# Designing a minibinder for a DUF306 domain-containing protein

The target is a DUF306 domain-containing protein: MKKCTAFSAAALTAAFLALAGCTGDTATRPPAEVPPPAASGLSGTSWKLVNFQSSDDAQGTATPGEGRSYTLEFGADGALAMQLDCNRGRATYAAGASNALTIGPVASTRALCPQPDIGQTLAARLPDVASYTLRDGHLFLALKMDGGIFEFAPL

The starting design is an 82-residue minibinder: GELERKRREFIRWALENGIESPEDFHAAFMRFLEENGFLNFRKATDPETAANAPQEEYDRAKRLYQEIWRRYQAALERRRRQ

This is the structural model for those sequences.
């Protein structure tokens, strides 16, 4: 008991506790390759755009115009369907450990929608998404290189 | 030139007619393209034909629309300050 007290906490704790979670006894296969459905929470969900907050101070926060609709639908098979106001788009997505999110190139129709139209920004920047956060019922998609955050409310 | 004059005429017309919604502005701008002989621009932005338009024509039509929209918003703001 006495000796263990000195290190048992440390050893048990985790180990470095750690061993645990973090390591990866990565001699052979990384644990991070586990199927993502429980890690993502995105599959089967649908969202509508609330704003884009660019990290560029000069841009500020962009919001959808009145009556404009921009939506994302995360399919169970890795398909990402989207409405870009008068346009429709599709991409692929993959959610990973630690809320990592990768979105592939967006293919969309290219009708010219009424202005202002944030859909072109959304379609152009979705492939730059690196991670997601689910908080307070909202979805936040953060761009790589601190490029900004899209915020979505549930449909 | 003539395009710039036509742009100013469109903006003045829109102000005089109280075009307020983006949808009404969009419809009015599409009619402006057709009435002034910019049919190639309209084809580049029409959903039924846009996929067939050369990319450069689509990009030009898009820039024209965005520029006129910005000018109209600025004109509305100036009117409100007077």
């Amino acid at each position: 008991m006495k000796k263990c007290t000195a290190f048992s906490a440390a050893a048990l704790t985790a180990a470095f506790l750690a061993l645990a979670g973090c390591t990866g006894d990565t001699a052979t296969r990384p644990p991070a390759e586990v199927p993502p459905p429980a890690a993502s929470g995105l599959s089967g969900t649908s969202w509508k755009l609330v704003n884009f907050q660019s990290s560029d101070d000069a841009q500020g926060t962009a919001t959808p115009g009145e009556g404009r609709s921009y939506t994302l639908e995360f399919g169970a098979d890795g398909a990402l369907a989207m409405q870009l106001d008068c346009n429709r788009g599709r991409a692929t997505y993959a959610a990973g450990a630690s809320n990592a999110l990768t979105i592939g190139p967006v293919a969309s129709t290219r009708a010219l929608c009424p202005q202002p139209d944030i859909g072109q920004t959304l379609a152009a920047r979705l492939p730059d998404v690196a991670s997601y956060t689910l908080r307070d019922g909202h979805l936040f998609l953060a761009l790589k290189m601190d490029g900004g955050i899209f915020e979505f409310a549930p449909l | 030139g003539e395009l710039e004059r036509k742009r100013r005429e469109f903006i003045r017309w829109a102000l005089e007619n109280g075009i307020e919604s983006p949808e009404d502005f969009h419809a009015a701008f599409m009619r402006f393209l057709e009435e002034n002989g910019f049919l190639n621009f309209r084809k580049a932005t029409d959903p039924e034909t846009a996929a067939n338009a050369p990319q450069e024509e689509y990009d030009r039509a898009k820039r024209l629309y965005q520029e006129i929209w910005r000018r109209y918003q600025a004109a509305l703001e100036r009117r409100r300050r007077q």

All structures and changes in binding described here are computed predictions, and none has been checked by measurement.

## Binder helices 5 and 2 along the target's loops

True or false: the binder mutant Y58W is predicted to outperform the starting design, our first incumbent? False, it is predicted to underperform. Y58, in binder helix 5, lies against target R110 and hydrogen-bonds to its backbone. Tryptophan is bulkier and may not fit there, but the mutant has no reliable modelled pose to confirm this.

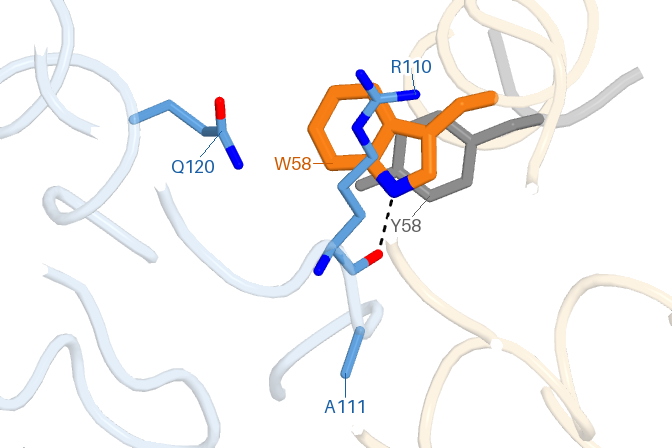
Binder mutation Y58W, with the old side chain in gray, the new one in orange, and target R110, A111 and Q120 in blue. Here and below, any dashes link polar atoms that lie close in one sampled model; the discussion ignores those that don't recur across predictions.

Is Y65R an improvement or a regression in predicted binding? A regression. Further along helix 5, Y65 rests on target L112 and Q115 and hydrogen-bonds to the Q115 backbone. The arginine cannot be placed with confidence, but a flexible, charged chain is plausibly a poor substitute for a ring beside a leucine.

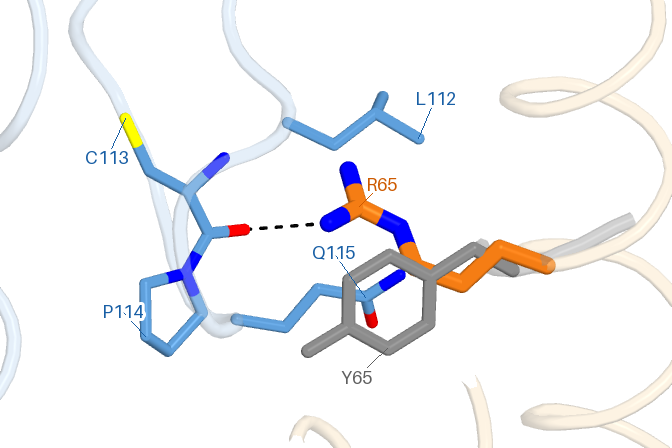
Binder mutation Y65R near target L112, C113, P114 and Q115.

Which word fits the predicted binding of P22F, stronger or weaker? Weaker. P22, in binder helix 2, only grazes target P114 and Q115. Phenylalanine offers more surface, yet the mutant settles into no dependable pose, and such faint original contacts do not explain the loss.

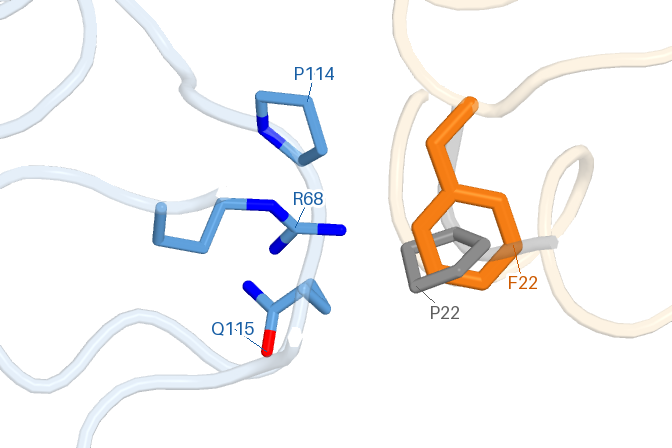
Binder mutation P22F with target R68, P114 and Q115.

Would P22Q together with Y58L be expected to outperform the incumbent? No, the pair is predicted to do worse. It replaces the rigid proline at the interface's edge and removes the ring and hydroxyl that meet target R110. The new contacts are uncertain, and either mutation could be responsible.

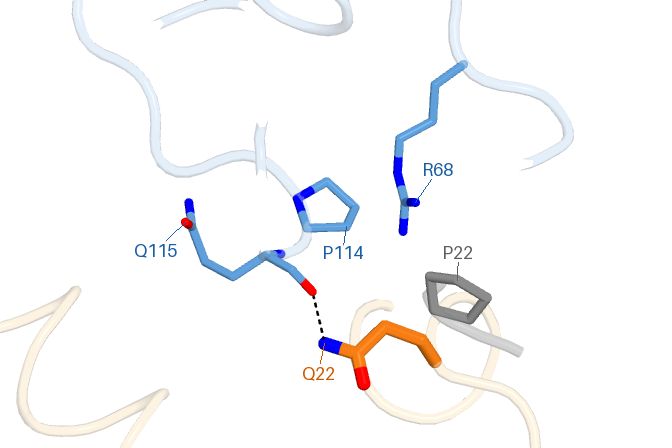
Binder mutation P22Q beside target R68, P114 and Q115.

Does combining Y58W with K62W improve predicted binding or set it back? It sets it back. K62, in binder helix 5, touches target L112 and Q120 and hydrogen-bonds to the latter, a role suited to lysine's hydrocarbon stem and polar tip. No trustworthy pose emerges with the tryptophans. Since Y58W already loses alone, this says little about K62W itself.

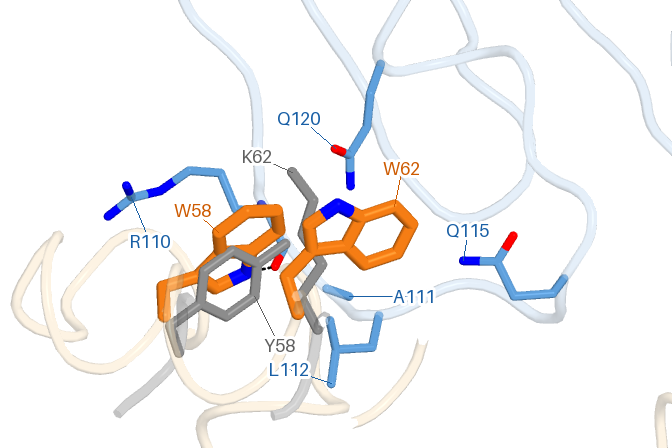
Binder mutations K62W and Y58W with target R110, A111, L112, Q115 and Q120.

Is Y65W modelled as a stronger or a weaker binder? Weaker. Tryptophan keeps an aromatic ring where the tyrosine meets target L112 and Q115, but its own placement is unresolved. With arginine also losing here, the site seems to prefer tyrosine's particular size and hydroxyl.

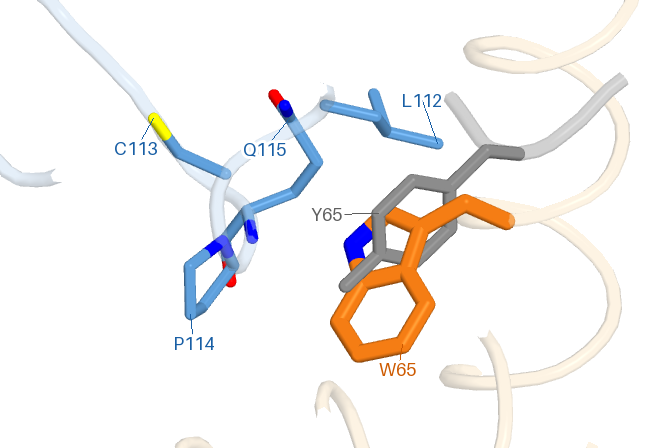
Binder mutation Y65W against target L112, C113, P114 and Q115.

## Around target R110, A111 and L112

True or false: T45Q with Y58V would beat the incumbent in predicted binding? False, the two roughly tie, and the starting design stays. In binder helix 3, Q45 leans on target L112 as the threonine does. V58 still touches target R110 but gives up the backbone hydrogen bond. Binder Q55 gains packing against R110, while binder P47 leaves target A111. The hydrogen bond thus appears dispensable in this pairing, though one mutation may be offsetting the other.

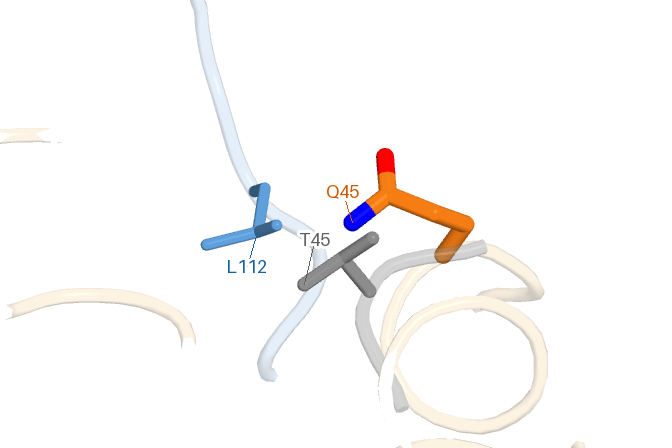
Binder mutation T45Q next to target L112.

In computed binding, is A50L with Y58M a step forward or back? A step back. In the incumbent, A50 of binder helix 4 hydrogen-bonds through its backbone to target R110, the same residue that binder Y58 engages. Changing both may disturb the fit around that arginine, but without a credible pose their effects cannot be traced.

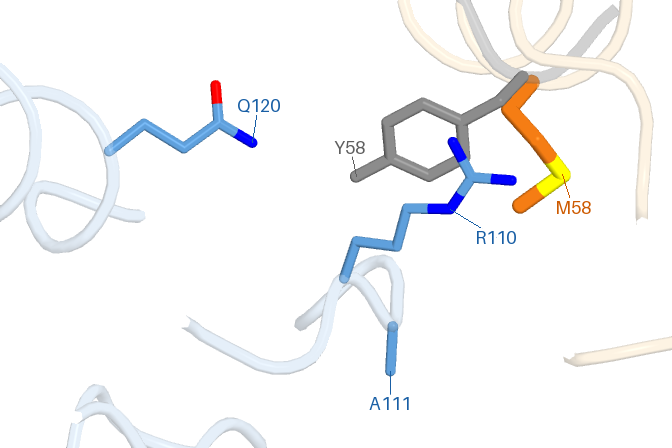
Binder mutation Y58M, laid onto the earlier design's pose, with target R110, A111 and Q120.

Pick the word for Q55D's predicted binding: stronger or weaker? Stronger, and this mutant becomes the incumbent. Q55, in binder helix 5, hydrogen-bonds to target R110, whereas D55 sits against it. A negative charge near an arginine is a reasonable source of the gain, although no salt bridge appears in this model.

The whole pose also moves. Binder F41 and Y58 come into contact with target L112, while binder T45 loses L112, P47 loses target A111, and the A50 backbone loses its bond to R110. The benefit may therefore extend beyond the mutated site.

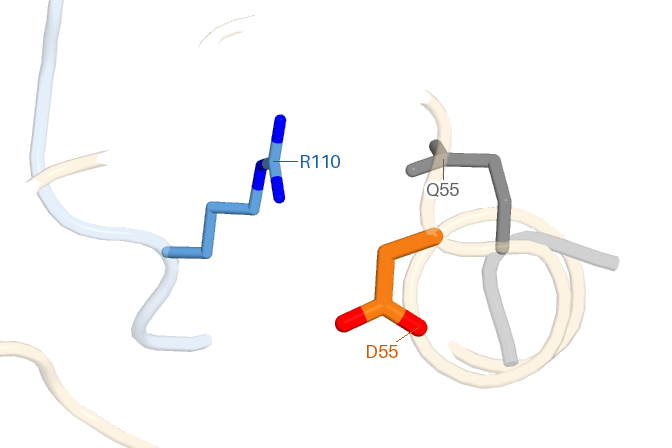
Binder mutation Q55D beside target R110.

Would adding Y58R outperform this incumbent, which carries Q55D? No, it is predicted to bind far worse. Binder Y58 now lies across target R110, A111 and L112. An arginine would bring positive charge near R110 and take an aromatic face from the nonpolar neighbors. That is an inference from chemistry, as the mutant's pose is uncertain.

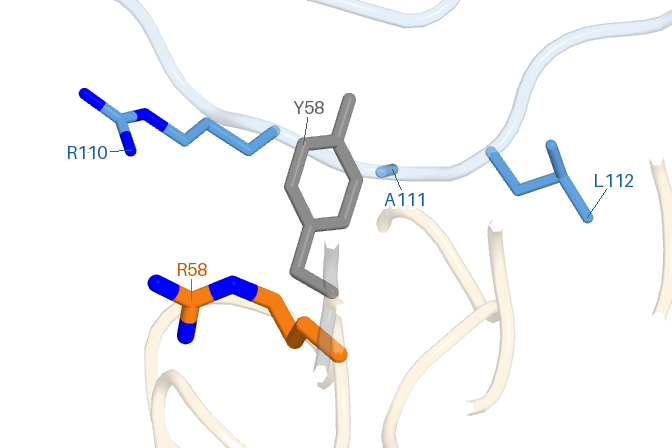
Binder mutation Y58R with target R110, A111 and L112.

## Binder helices 3 and 4, and the flanks at target Q120 and R68

Is P47A a predicted improvement or a regression? A regression. In the incumbent's shifted pose, P47 of binder helix 4 rests against target R88. Alanine keeps no lasting contact with the target, and binder Y65 also slips off target P114. The proline ring probably supplies both surface and stiffness that a methyl group cannot.

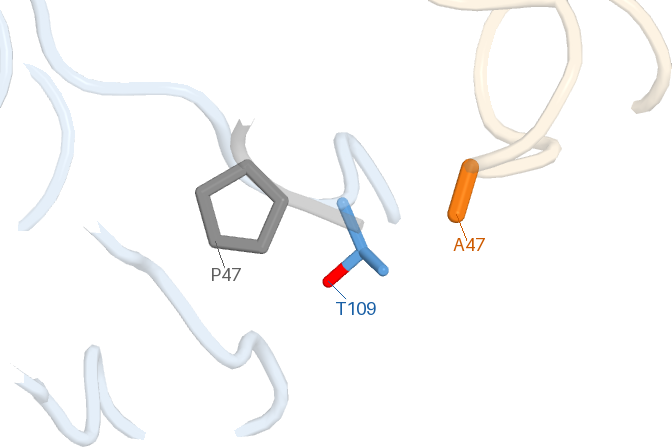
Binder mutation P47A near target T109, with the old binder laid onto the new pose.

Should we expect stronger or weaker binding from Q66Y? Far weaker, by the prediction. Q66, in binder helix 5, hydrogen-bonds to target Q120 in the incumbent. Tyrosine can form hydrogen bonds too, but its large, rigid ring may be harder to accommodate. The mutant yields no firm pose, so the cause remains open.

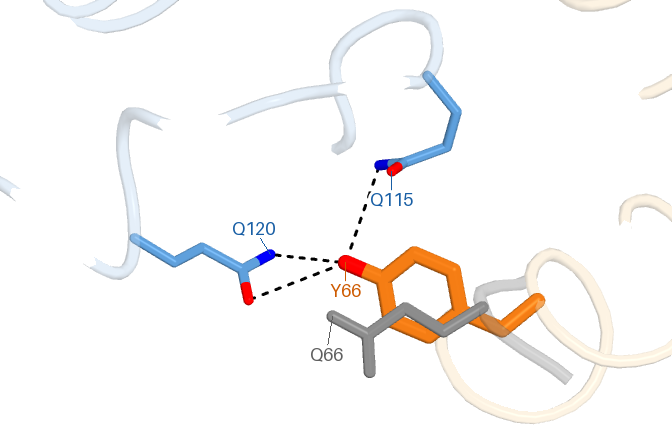
Binder mutation Q66Y with target Q115 and Q120.

True or false: T45F would outperform the incumbent in modelled binding? True, by a wide margin, and T45F joins Q55D in the incumbent. T45 in binder helix 3 has had no stable target contact since the pose shifted, whereas F45 reaches target L112. A large nonpolar ring is a natural partner for a leucine, and covering it likely drives the gain.

The neighbors adjust as well. Binder A44 now meets L112, P47 returns to target A111, and the A50 backbone regains its bond to target R110. In exchange, binder M30 and F41 leave L112, and Y65 leaves target P114.

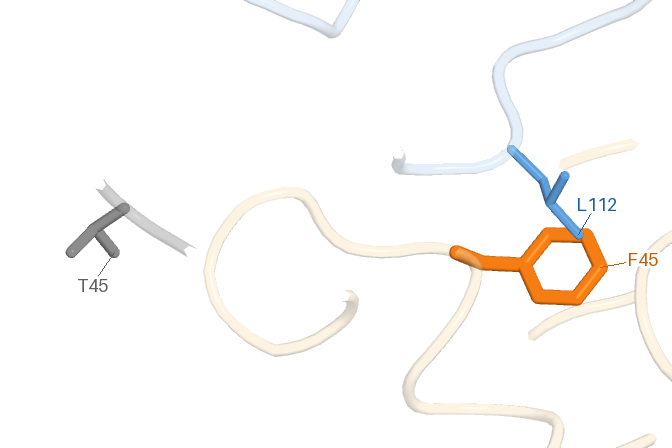
Binder mutation T45F at target L112, with the old binder laid onto the new pose.

Do E23L and A44L together advance predicted binding or set it back? They advance it, and both are carried forward with Q55D and T45F. In binder helix 2, E23 forms a salt bridge with target R68. L23 gives up that bridge but stays against R68 and also reaches target P114. In helix 3, L44 keeps the alanine's packing and backbone-to-backbone hydrogen bond with target L112. Binder H26 loses a hydrogen bond to the L112 backbone. Added nonpolar surface may outweigh the lost polar contacts, but neither mutation can be credited alone.

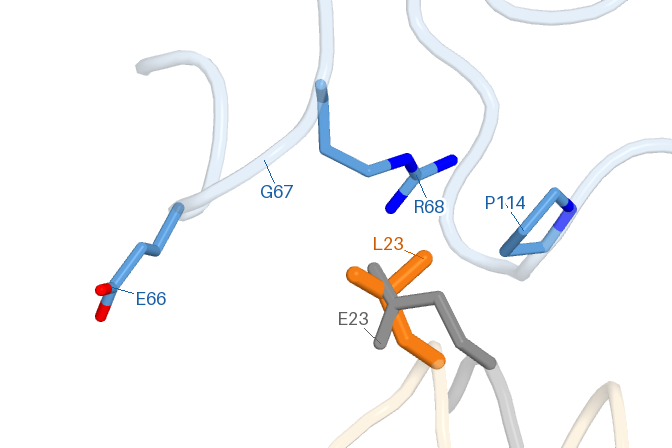
Binder mutation E23L with target E66, G67, R68 and P114.

## The target loop from T109 to P116

Is H26F with P47A computed to be stronger or weaker than the incumbent? Weaker. F26, in binder helix 2, covers target C113 and P114 as the histidine does. A47 keeps the proline's contact with target T109 but loses A111. Elsewhere, binder P22 gains target P116 and binder Y65 bonds to the backbone of target Q115, yet these additions do not rescue the mutant. P47A is a suspect because it also loses alone, while the effect of H26F is unknown.

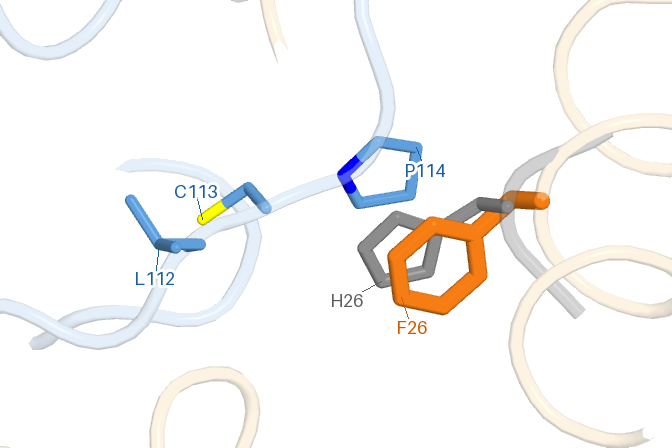
Binder mutation H26F beside target L112, C113 and P114.

Would L44I with Y58D be expected to beat the incumbent? No, it is predicted to fall far short. I44 preserves the leucine's packing and backbone bond with target L112. D58, however, holds none of the tyrosine's contacts with target R110 and L112. The backbones of binder A50 and A53 also release R110, and A50 touches target A111 instead. Binder K62 bonds to the R110 backbone, which brings like charges close together.

The disruption points toward Y58D, although the pair does not isolate it. Placing an acid near an arginine evidently does not guarantee a salt bridge.

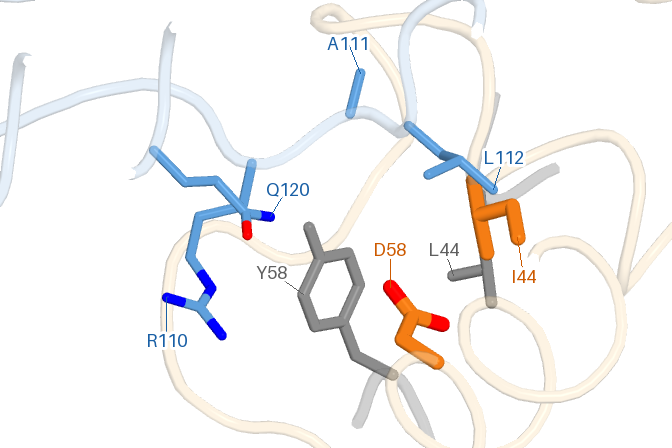
Binder mutations L44I and Y58D with target R110, A111, L112 and Q120.

In predicted binding, is F45Y with Q66Y an improvement or a regression? A large regression. Y45 still lies on target L112. Binder Q66 only brushes target Q115 and Q120 in this incumbent, while Y66 rests against Q115 and hydrogen-bonds to Q120. Binder A50 gains target A111 too. These contacts do not explain the drop, but Q66Y alone also fares very poorly, so F45Y need not be the cause.

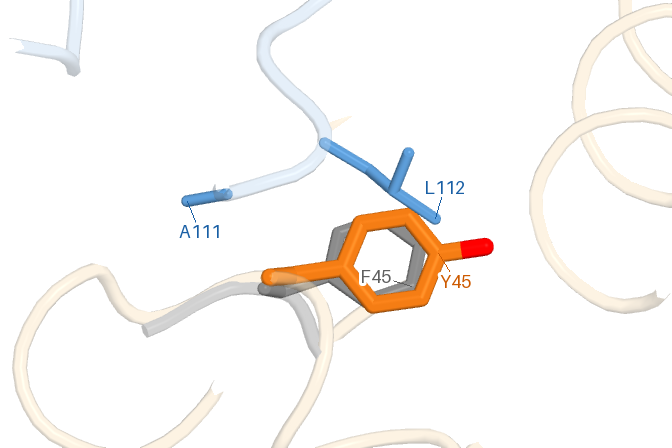
Binder mutation F45Y near target A111 and L112.

Which word suits the modelled binding of D46P with P47E, stronger or weaker? Weaker, and by a lot. D46, in the binder loop between helices 3 and 4, skims target A111, while P46 has no consistent contact. E47 only just reaches target T109, where P47 sits against both T109 and A111.

The binder shifts, gaining a salt bridge from its E48 to target R90, a backbone bond from its T49 to target S108, and contact between its M30 and target L112. But binder L44 and F45 both let go of L112, which probably costs more than the new contacts return.

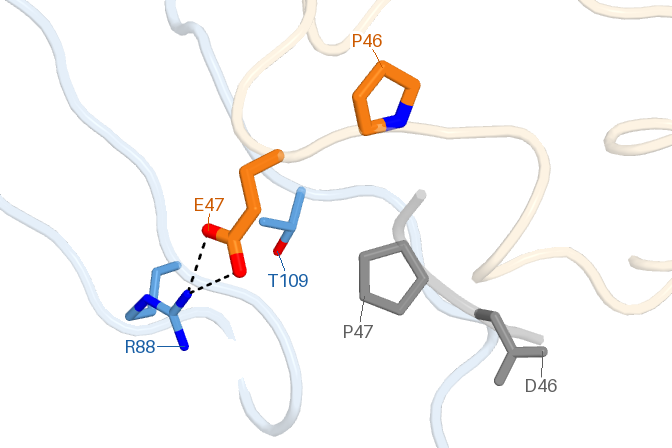
Binder mutations P47E and D46P near target R88 and T109, with the old binder laid onto the new pose.

## The interface as a whole

The best design carries E23L, A44L, T45F and Q55D. It is predicted to bind far better than the start, and its interface is modelled with confidence.

Its sequence is: GELERKRREFIRWALENGIESPLDFHAAFMRFLEENGFLNFRKLFDPETAANAPDEEYDRAKRLYQEIWRRYQAALERRRRQ

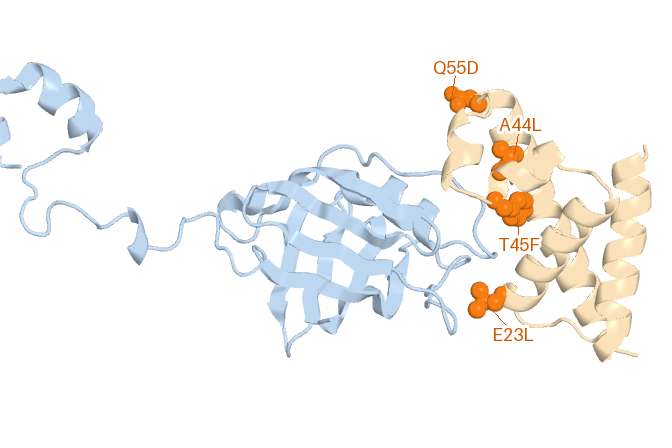
The whole final complex, with the target in pale blue, the binder in pale orange, and side chains that differ from the start as orange spheres.

The predictions favor a binder that grips the target loop at R110 and L112. At L112, they favor nonpolar cover: phenylalanine at binder position 45, supported by L44 with its backbone hydrogen bond and by Y58 and K62. At R110, they favor aspartate at binder position 55, which forms a salt bridge in the final model, along with backbone bonds from binder A50 and A53. Tyrosine at binder position 58 spans both target residues. Only valine, paired with T45Q in the starting design, keeps pace with it.

Around this center, the models prefer proline at binder position 47 against target T109 and A111, tyrosine at 65 beside target Q115, and the original proline at 22. Binder L23 and H26 cover target P114, and binder W69 adds contact with Q115, though their separate contributions are untested.

The predictions argue against a charged residue or tryptophan at binder position 58, arginine or tryptophan at 65, tyrosine at 66, and replacing P47. They also disfavor trading the hold of binder helix 3 on target L112 for new polar contacts elsewhere.